Designing an antibody Fv against the kinase RsbW

A phenylalanine on a helix, with a histidine one turn away, is the landmark of this site on RsbW, a serine-protein kinase from Prosthecochloris. The starting antibody sets its light chain (VL) against that helix and its heavy chain (VH) against nearby strands. Every structure and binding outcome here comes from computation, and none has been measured.

The target, possibly one domain of the protein: MKHAISITLNADIVYTRIASQVAGAAAEVYANEVGITGNIAEFCHAFELSVSESFTNSVRHANHQADGDVTINFFTDAKGLTAVVSDTNPEFNPVTPPPDVTLYPEGGYGLFIIHKLMDSISYSRKNDRNILTMTKSAHPPAI

The starting Fv: VH: EVQLQQSGPELVQPGASVKISCKTSGYDFTLYPMHWVKQSHGKSLEWIGGITIVIDDTSYKQSFKDKATLTVDKSSSTAYMELNSLTSEDSAVYYCATNGFAYWGQGTLVTVSA VL: DILLTQSPAILSVSPGERVSFSCRASQSVGIALHWFQQRINGSPRLLIEYASFSLSGIPSRFSGSGSGTDFTLTINSVESEDIADYYCQQSIGIYKTFGSGTKLEIK

This is the structural model for those sequences.
Amino acid sequence: MKHAISITLNADIVYTRIASQVAGAAAEVYANEVGITGNIAEFCHAFELSVSESFTNSVRHANHQADGDVTINFFTDAKGLTAVVSDTNPEFNPVTPPPDVTLYPEGGYGLFIIHKLMDSISYSRKNDRNILTMTKSAHPPAI
Amino acid sequence: EVQLQQSGPELVQPGASVKISCKTSGYDFTLYPMHWVKQSHGKSLEWIGGITIVIDDTSYKQSFKDKATLTVDKSSSTAYMELNSLTSEDSAVYYCATNGFAYWGQGTLVTVSA
Amino acid sequence: DILLTQSPAILSVSPGERVSFSCRASQSVGIALHWFQQRINGSPRLLIEYASFSLSGIPSRFSGSGSGTDFTLTINSVESEDIADYYCQQSIGIYKTFGSGTKLEIK
């Protein structure tokens, strides 16, 4: 697994397009370099949408932190591309209510969208950051 | 086809340790988290923890942090769970699962004899 | 922990009947709620993901609905092979939890 790209953005919704465009560009470079199975545009779109949804989710939970950030890291190998989105938000605690997904007037399918576009999605917490890890296979099984 | 093949049943004494294997095939082992689930006789399923293999990060349910240790061997596409300091309350069937719980191993019965 | 309460504990029905399984979450999980079938001596089998989306190969008589805290699994016409325990599971965050289960019996 090789680290390829890192970007850090303030936790502000105005940077969502930058985050998604970097994700699309990173996916395009990767897809051309390794020769993915399938449509390159669809591979890139998966990363654009998934990073956009995860970045937006991090911004919504920032709660006006003065120095909050969202860091996006891309890792490559022959098997797939991994995007790791981490934020400075407080730890998700099962005692704390999760966001009400019924209040997503723009379509509200963030986690579902990522799940359908990516081969793997995982939450974790490390070094006082929430971490969302999203991976798409270069050569998915023929299912 | 995707397969998760777990090691066979274990009969162990109290205080011992056991290491359960989950050998995988038919998919890219490193791209999907591996989860472990406990099912005591006549009881529901209990998530023990999972490992996000791509970033080598492990998460545990709080009650299992001192009980279970999750590891992987990427070269053999095999996941492991070690249970330590076994008591009768650890007697259960243990499952590995991956791909959002879409694929499960056949289960490993652990029996801690009195 | 997010508690998932399934009711009833046991459903006893005749072949061909419609049956519904209830799962209630102690707090909102959005649509991150999944349904599993476990036959005797078998491993759990994922039937429905994200409240309402069936996996490939799942018979069309199975369907799911709900969002937030209240979820339902429905079998439109029960068959004898549907004798099993049914579990809900939430995946909204790092920690996963399973419901207590509902046993389906055929008269």

Numbering runs sequentially along each chain, without an antibody numbering scheme. Binder residues are marked VH or VL, and all others belong to the target. Each step is compared with the working design, the best so far.

Q: True or false: swapping VH tyrosine 32 to arginine strengthens predicted binding.

A: True, predicted binding improves. The tyrosine only rests against Asp119, on a target strand. Arginine keeps that contact and adds a hydrogen bond to the Asp119 backbone, and its positive charge probably suits the acidic side chain. The swap joins the working design.

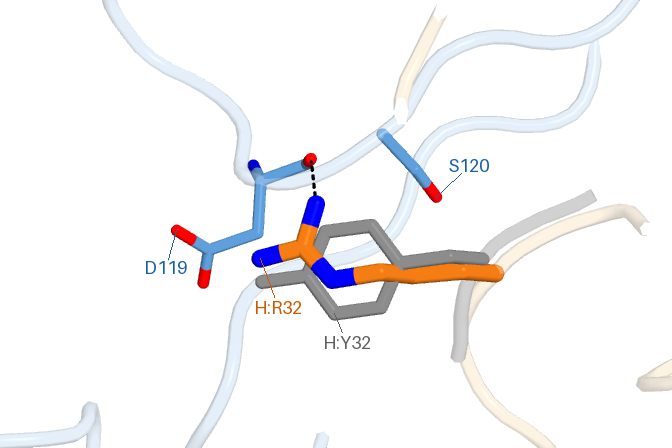
VH tyrosine 32 to arginine beside Asp119 and Ser120, with the old side chain gray, the new one orange and target residues blue. Here and below, any dashes link polar atoms that lie close in one sampled model; the text counts only contacts that most of the models share.

Q: Does VL glycine 93 to tyrosine compromise binding?

A: Yes, the model says it does. The glycine just grazes Tyr123. Tyrosine reaches Phe92, but neighboring VL Ile92 loses its own contact there, so the ring seems to displace an existing interaction. Glycine stays.

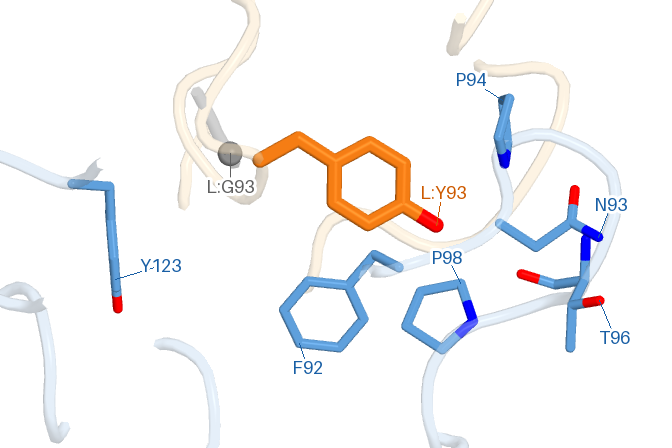
VL glycine 93 to tyrosine near Phe92, Pro94 and Tyr123.

Q: What do VH threonine 52 to asparagine and VL isoleucine 92 to asparagine do to affinity?

A: They lower predicted affinity. VH Asn52 trades the threonine's hydrogen bond to Ser122 for bonds to Ser124 and Thr133, while polar VL Asn92 lets go of Phe92. The pose shifts, and despite some new contacts, the bonds from VH Leu31 to Ser120 and VH Asp57 to Ser124 disappear. Neither swap is kept.

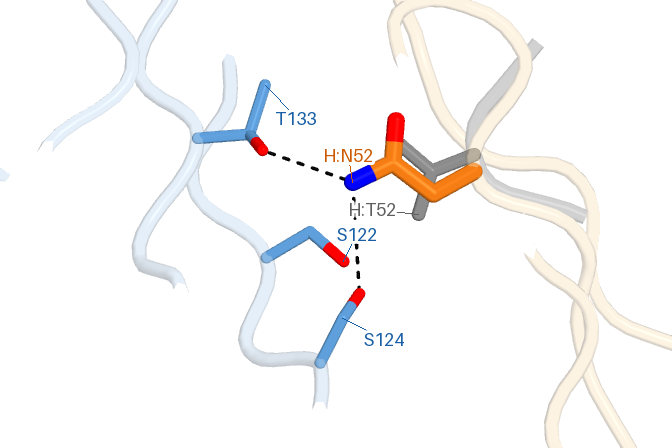
VH threonine 52 to asparagine beside Ser122, Ser124 and Thr133.

Q: What is the binding consequence of VH leucine 31 to phenylalanine, VH arginine 32 to glutamate and VL glycine 30 to threonine?

A: Greatly reduced predicted binding, with no reliable pose, so all are dropped. The leucine had nestled against Lys79 and Ser137, its backbone bonding to Ser120 and Thr135, and the glycine had brushed Val101. Glutamate facing Asp119 may cause repulsion, but the three effects cannot be separated.

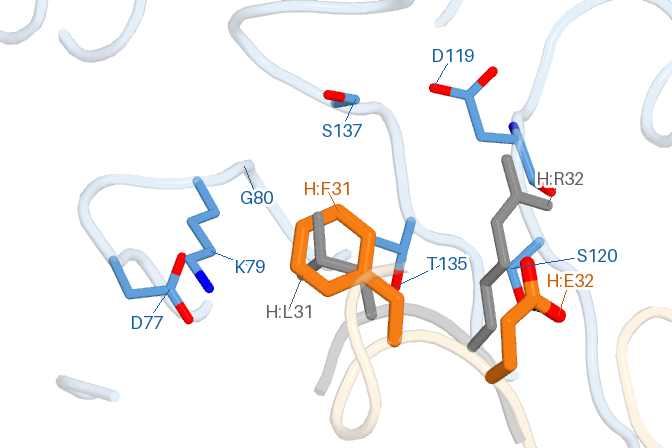
VH leucine 31 to phenylalanine and arginine 32 to glutamate near Lys79, Asp119, Ser120 and Thr135.

Q: What do VH leucine 31 to tyrosine and VL isoleucine 31 to tryptophan do to binding?

A: They severely impair it in the model, which finds no convincing placement. Large rings replace the leucine beside Lys79 and the isoleucine skimming Phe112. Crowding at either spot is plausible, and both swaps are discarded.

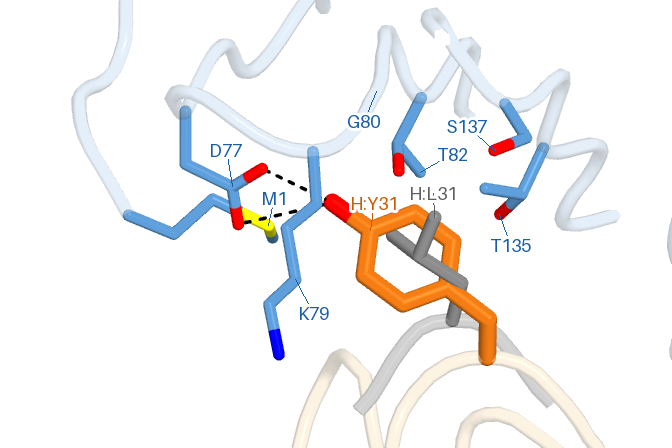
VH leucine 31 to tyrosine near Lys79, Thr135 and Ser137.

Q: Would VH arginine 32 to asparagine with VL phenylalanine 53 to histidine bind any differently?

A: Yes, it is expected to bind more weakly. Histidine lies against Phe112 as the phenylalanine does, but the short, neutral asparagine hardly reaches Asp119 and loses the backbone bond. That loss is the likelier cause. The working design stands.

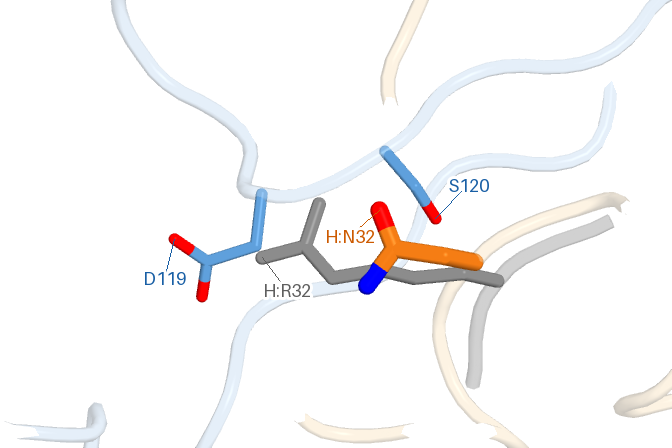
VH arginine 32 to asparagine beside Asp119 and Ser120.

Q: True or false: VH threonine 52 to leucine, VH aspartate 57 to methionine and VL phenylalanine 53 to tyrosine strengthen binding.

A: False; predicted binding gets much weaker, and the pose becomes uncertain. The VH swaps put greasy side chains where polar ones bonded to Ser122 and Ser124, which may matter more than adding a hydroxyl to the ring beside Phe112. None is kept.

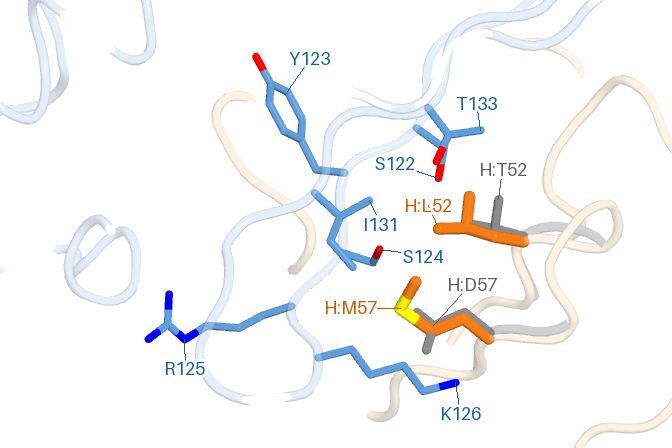
VH aspartate 57 to methionine and threonine 52 to leucine, overlaid on the earlier pose near Ser122, Ser124 and Thr133.

Q: Does pairing VH arginine 32 to asparagine with VH threonine 52 to asparagine compromise binding?

A: Yes, by the model's estimate. VH Asn32 again falls short of Asp119, and VH Asn52 bonds to Thr133 in place of Ser122. New packing by VH Val54 on Thr133 and VH Ile55 on Ile131 apparently cannot compensate, and the pair is set aside.

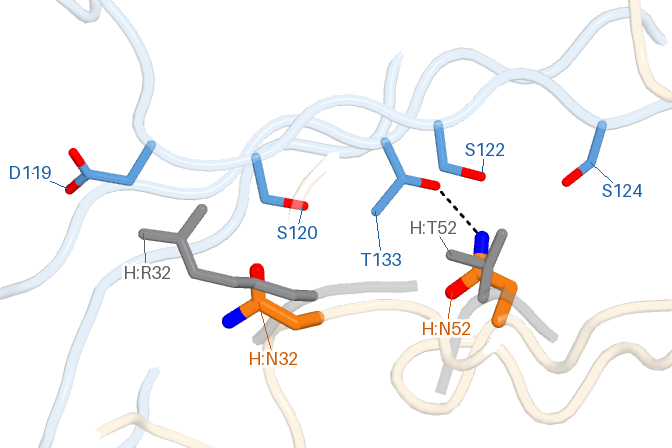
VH threonine 52 and arginine 32, each to asparagine, near Asp119, Ser122 and Thr133.

Q: What does VL isoleucine 31 to threonine do to affinity?

A: It sharply lowers predicted affinity, leaving no dependable pose. The isoleucine's faint contact with Phe112 does not explain so large an effect. Its hydrophobic bulk may help seat the loop, and it stays.

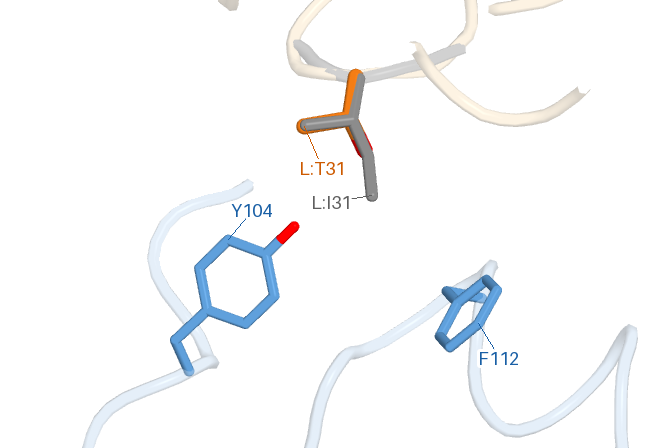
VL isoleucine 31 to threonine, overlaid on the earlier pose near Tyr104 and Phe112.

Q: How would you summarize the effect of VH glycine 100 to asparagine with VL phenylalanine 53 to histidine?

A: Enhanced predicted binding. The glycine has no lasting contact, whereas asparagine reaches His115 on the helix, and VL His53 preserves the packing on Phe112. The added contact is a plausible reason, though neither swap is tested alone. Both are carried forward.

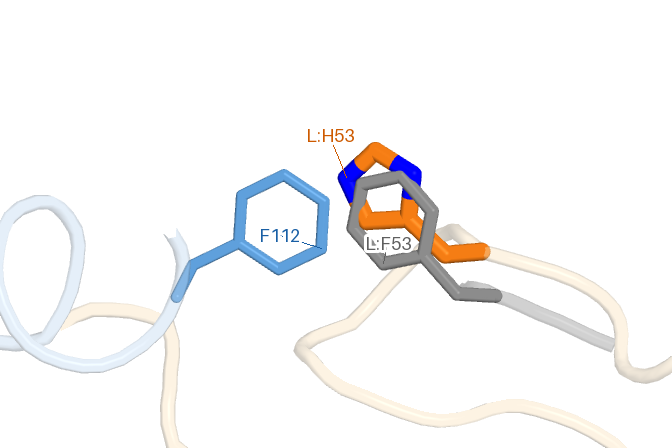
VL phenylalanine 53 to histidine beside Phe112.

Q: What do VH serine 59 to valine, VL isoleucine 92 to valine and VL isoleucine 94 to leucine do to binding?

A: They leave predicted binding essentially unchanged. VH Val59 settles against Ser124, which the serine only brushed, and VH Asn100 gains a hydrogen bond to His115. VL Leu94 covers Tyr123, Ser124 and Arg125 as before, but the shorter VL Val92 loses Phe92. Gains and losses may cancel, and the swaps are not adopted.

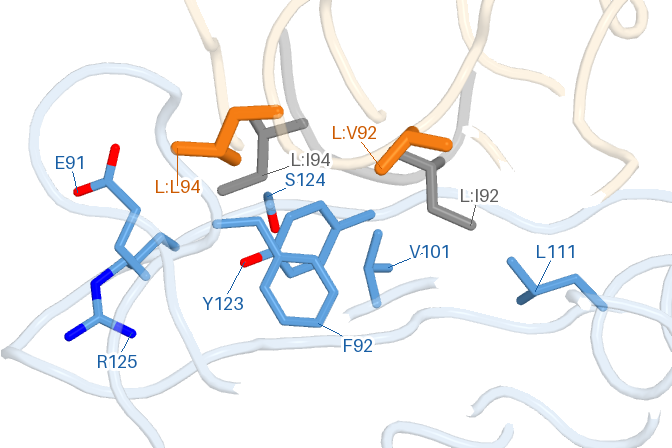
VL isoleucine 94 to leucine and isoleucine 92 to valine near Phe92, Tyr123 and Arg125.

Q: Would VH aspartate 28 to serine, VL serine 91 to glycine and VL glycine 93 to tyrosine make any difference?

A: Yes, the model favors stronger binding, and all three are kept. The contacts do not explain why: VH Ser28 gives up a salt bridge to Lys79, and neither VL position touches the target steadily. VL Tyr93 was unfavorable alone in an earlier design, so context seems to matter. Perhaps the nearby glycine lets the loop accommodate it.

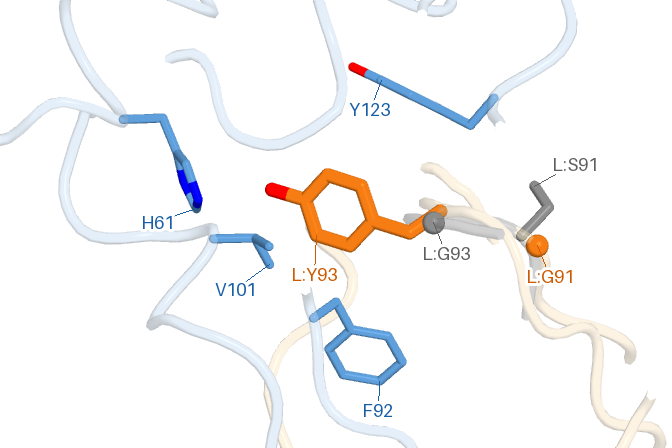
VL glycine 93 to tyrosine and serine 91 to glycine near Phe92 and Tyr123.

Q: True or false: VH aspartate 57 to glutamate strengthens binding.

A: True, computed binding improves. Aspartate hydrogen-bonds to Ser124, while glutamate, one carbon longer, packs against Lys126 and forms a salt bridge with it. The same charge with more reach appears to find a better partner. VL Tyr95 also gains a hydrogen bond to Glu91. Glutamate joins the working design.

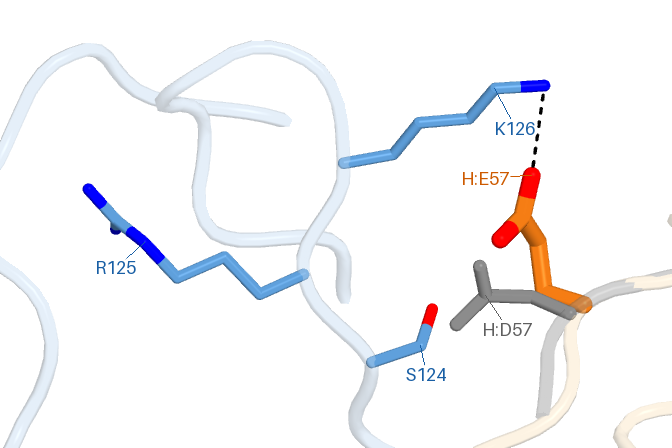
VH aspartate 57 to glutamate near Ser124 and Lys126.

Q: Do VH glycine 26 to serine, VH threonine 52 to aspartate and VL tyrosine 50 to lysine compromise binding?

A: Yes, heavily in the prediction, with no trustworthy pose. The glycine only skims Pro141, but the threonine bonds to Ser122 and the tyrosine covers Leu111, Phe112 and His115. A charge at either spot could be costly, especially on that largely hydrophobic helix face. All three are dropped.

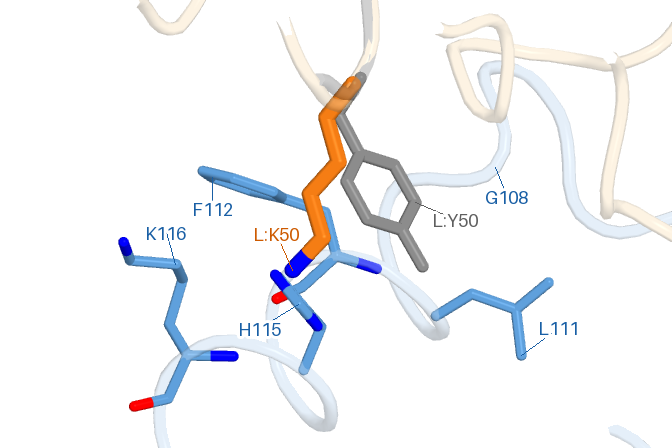
VL tyrosine 50 to lysine, overlaid on the earlier pose near Leu111, Phe112 and His115.

Q: What does VL glycine 30 to leucine do to affinity?

A: Modelled affinity falls steeply, and no clear pose emerges. The glycine lies just within reach of Gly107, whose backbone by now hydrogen-bonds to that of VL Ile31. A side chain may obstruct this close approach or reshape the loop. Glycine remains.

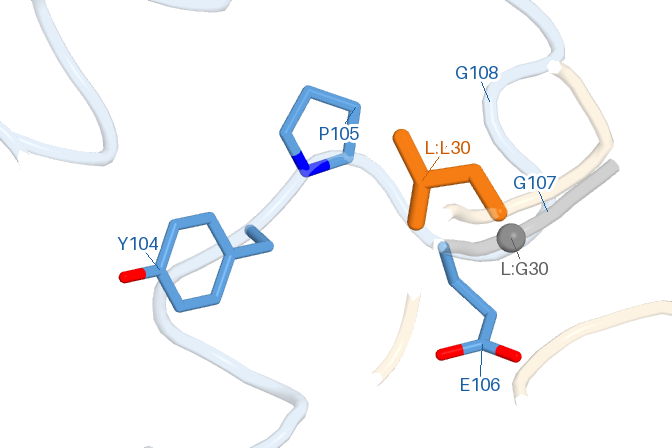
VL glycine 30 to leucine, overlaid on the earlier pose near Tyr104, Gly107 and Gly108.

Q: What follows for binding from VL isoleucine 31 to threonine, VL glutamate 49 to glycine and VL isoleucine 94 to aspartate?

A: Much reduced predicted binding, without a credible pose. The swaps replace side chains that pack on Gly108, Tyr109 and Phe112, bond to His115, and rest on Tyr123, respectively. The threonine was damaging alone, so little can be concluded about the other two. None is kept.

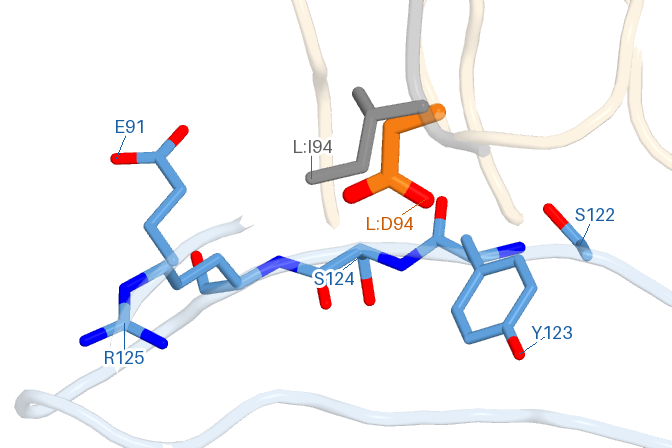
VL isoleucine 94 to aspartate, overlaid on the earlier pose near Tyr123, Ser124 and Arg125.

Q: What does VH serine 59 to lysine do to binding?

A: It greatly impairs predicted binding. Like the serine, lysine makes only glancing contacts, but the pose shifts. VH Ser28 gains bonds around Asp77, Lys79 and Gly80, while VH Leu31 loses Lys79, Ser120 and Ser137. A long positive side chain near Arg125 may be the trouble, since valine was tolerated here alongside other swaps. Serine stays.

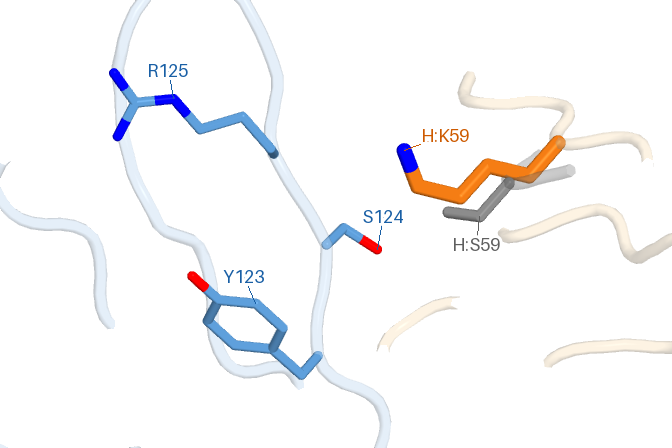
VH serine 59 to lysine near Tyr123, Ser124 and Arg125.

The best design overall is the one that gained VH Glu57. It also carries VH Ser28, Arg32 and Asn100, and VL His53, Gly91 and Tyr93. Its predicted binding is far better than the start's, with a confidently modelled interface.

The final Fv: VH: EVQLQQSGPELVQPGASVKISCKTSGYSFTLRPMHWVKQSHGKSLEWIGGITIVIDETSYKQSFKDKATLTVDKSSSTAYMELNSLTSEDSAVYYCATNNFAYWGQGTLVTVSA VL: DILLTQSPAILSVSPGERVSFSCRASQSVGIALHWFQQRINGSPRLLIEYASHSLSGIPSRFSGSGSGTDFTLTINSVESEDIADYYCQQGIYIYKTFGSGTKLEIK

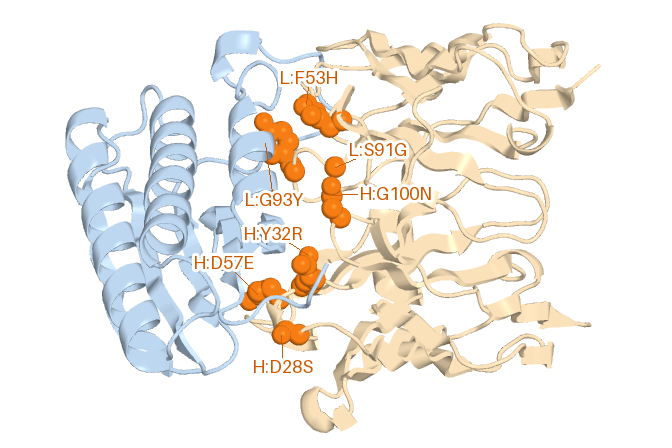
The final complex, with the target pale blue, the binder pale orange and side chains that differ from the start as orange spheres.

Along the target's strands, the predictions favor matched charges with enough reach: VH Arg32, which salt-bridges Asp119 in the final model, and VH Glu57 for Lys126. Each helps as a single swap. VH Leu31 bonding through its backbone to Ser120 and Thr135, and small, polar VH Thr52 at Ser122, also look worth keeping, though they are changed only in combinations.

At the helix, the models favor hydrophobic VL Ile31 and the rings of VL Tyr50 and His53 around Phe112, with polar VL Glu49 and VH Asn100 at His115. Between these regions, VL Tyr93 ends up against Phe92 and Tyr123, and VL Ile94 adds nonpolar packing on Tyr123.

The clearest predicted things to avoid are bulk at VL Gly30, threonine in place of VL Ile31, and lysine in place of VH Ser59. With less certainty, the predictions also argue against large rings in place of VH Leu31, short or acidic replacements for VH Arg32, and giving up VH Thr52.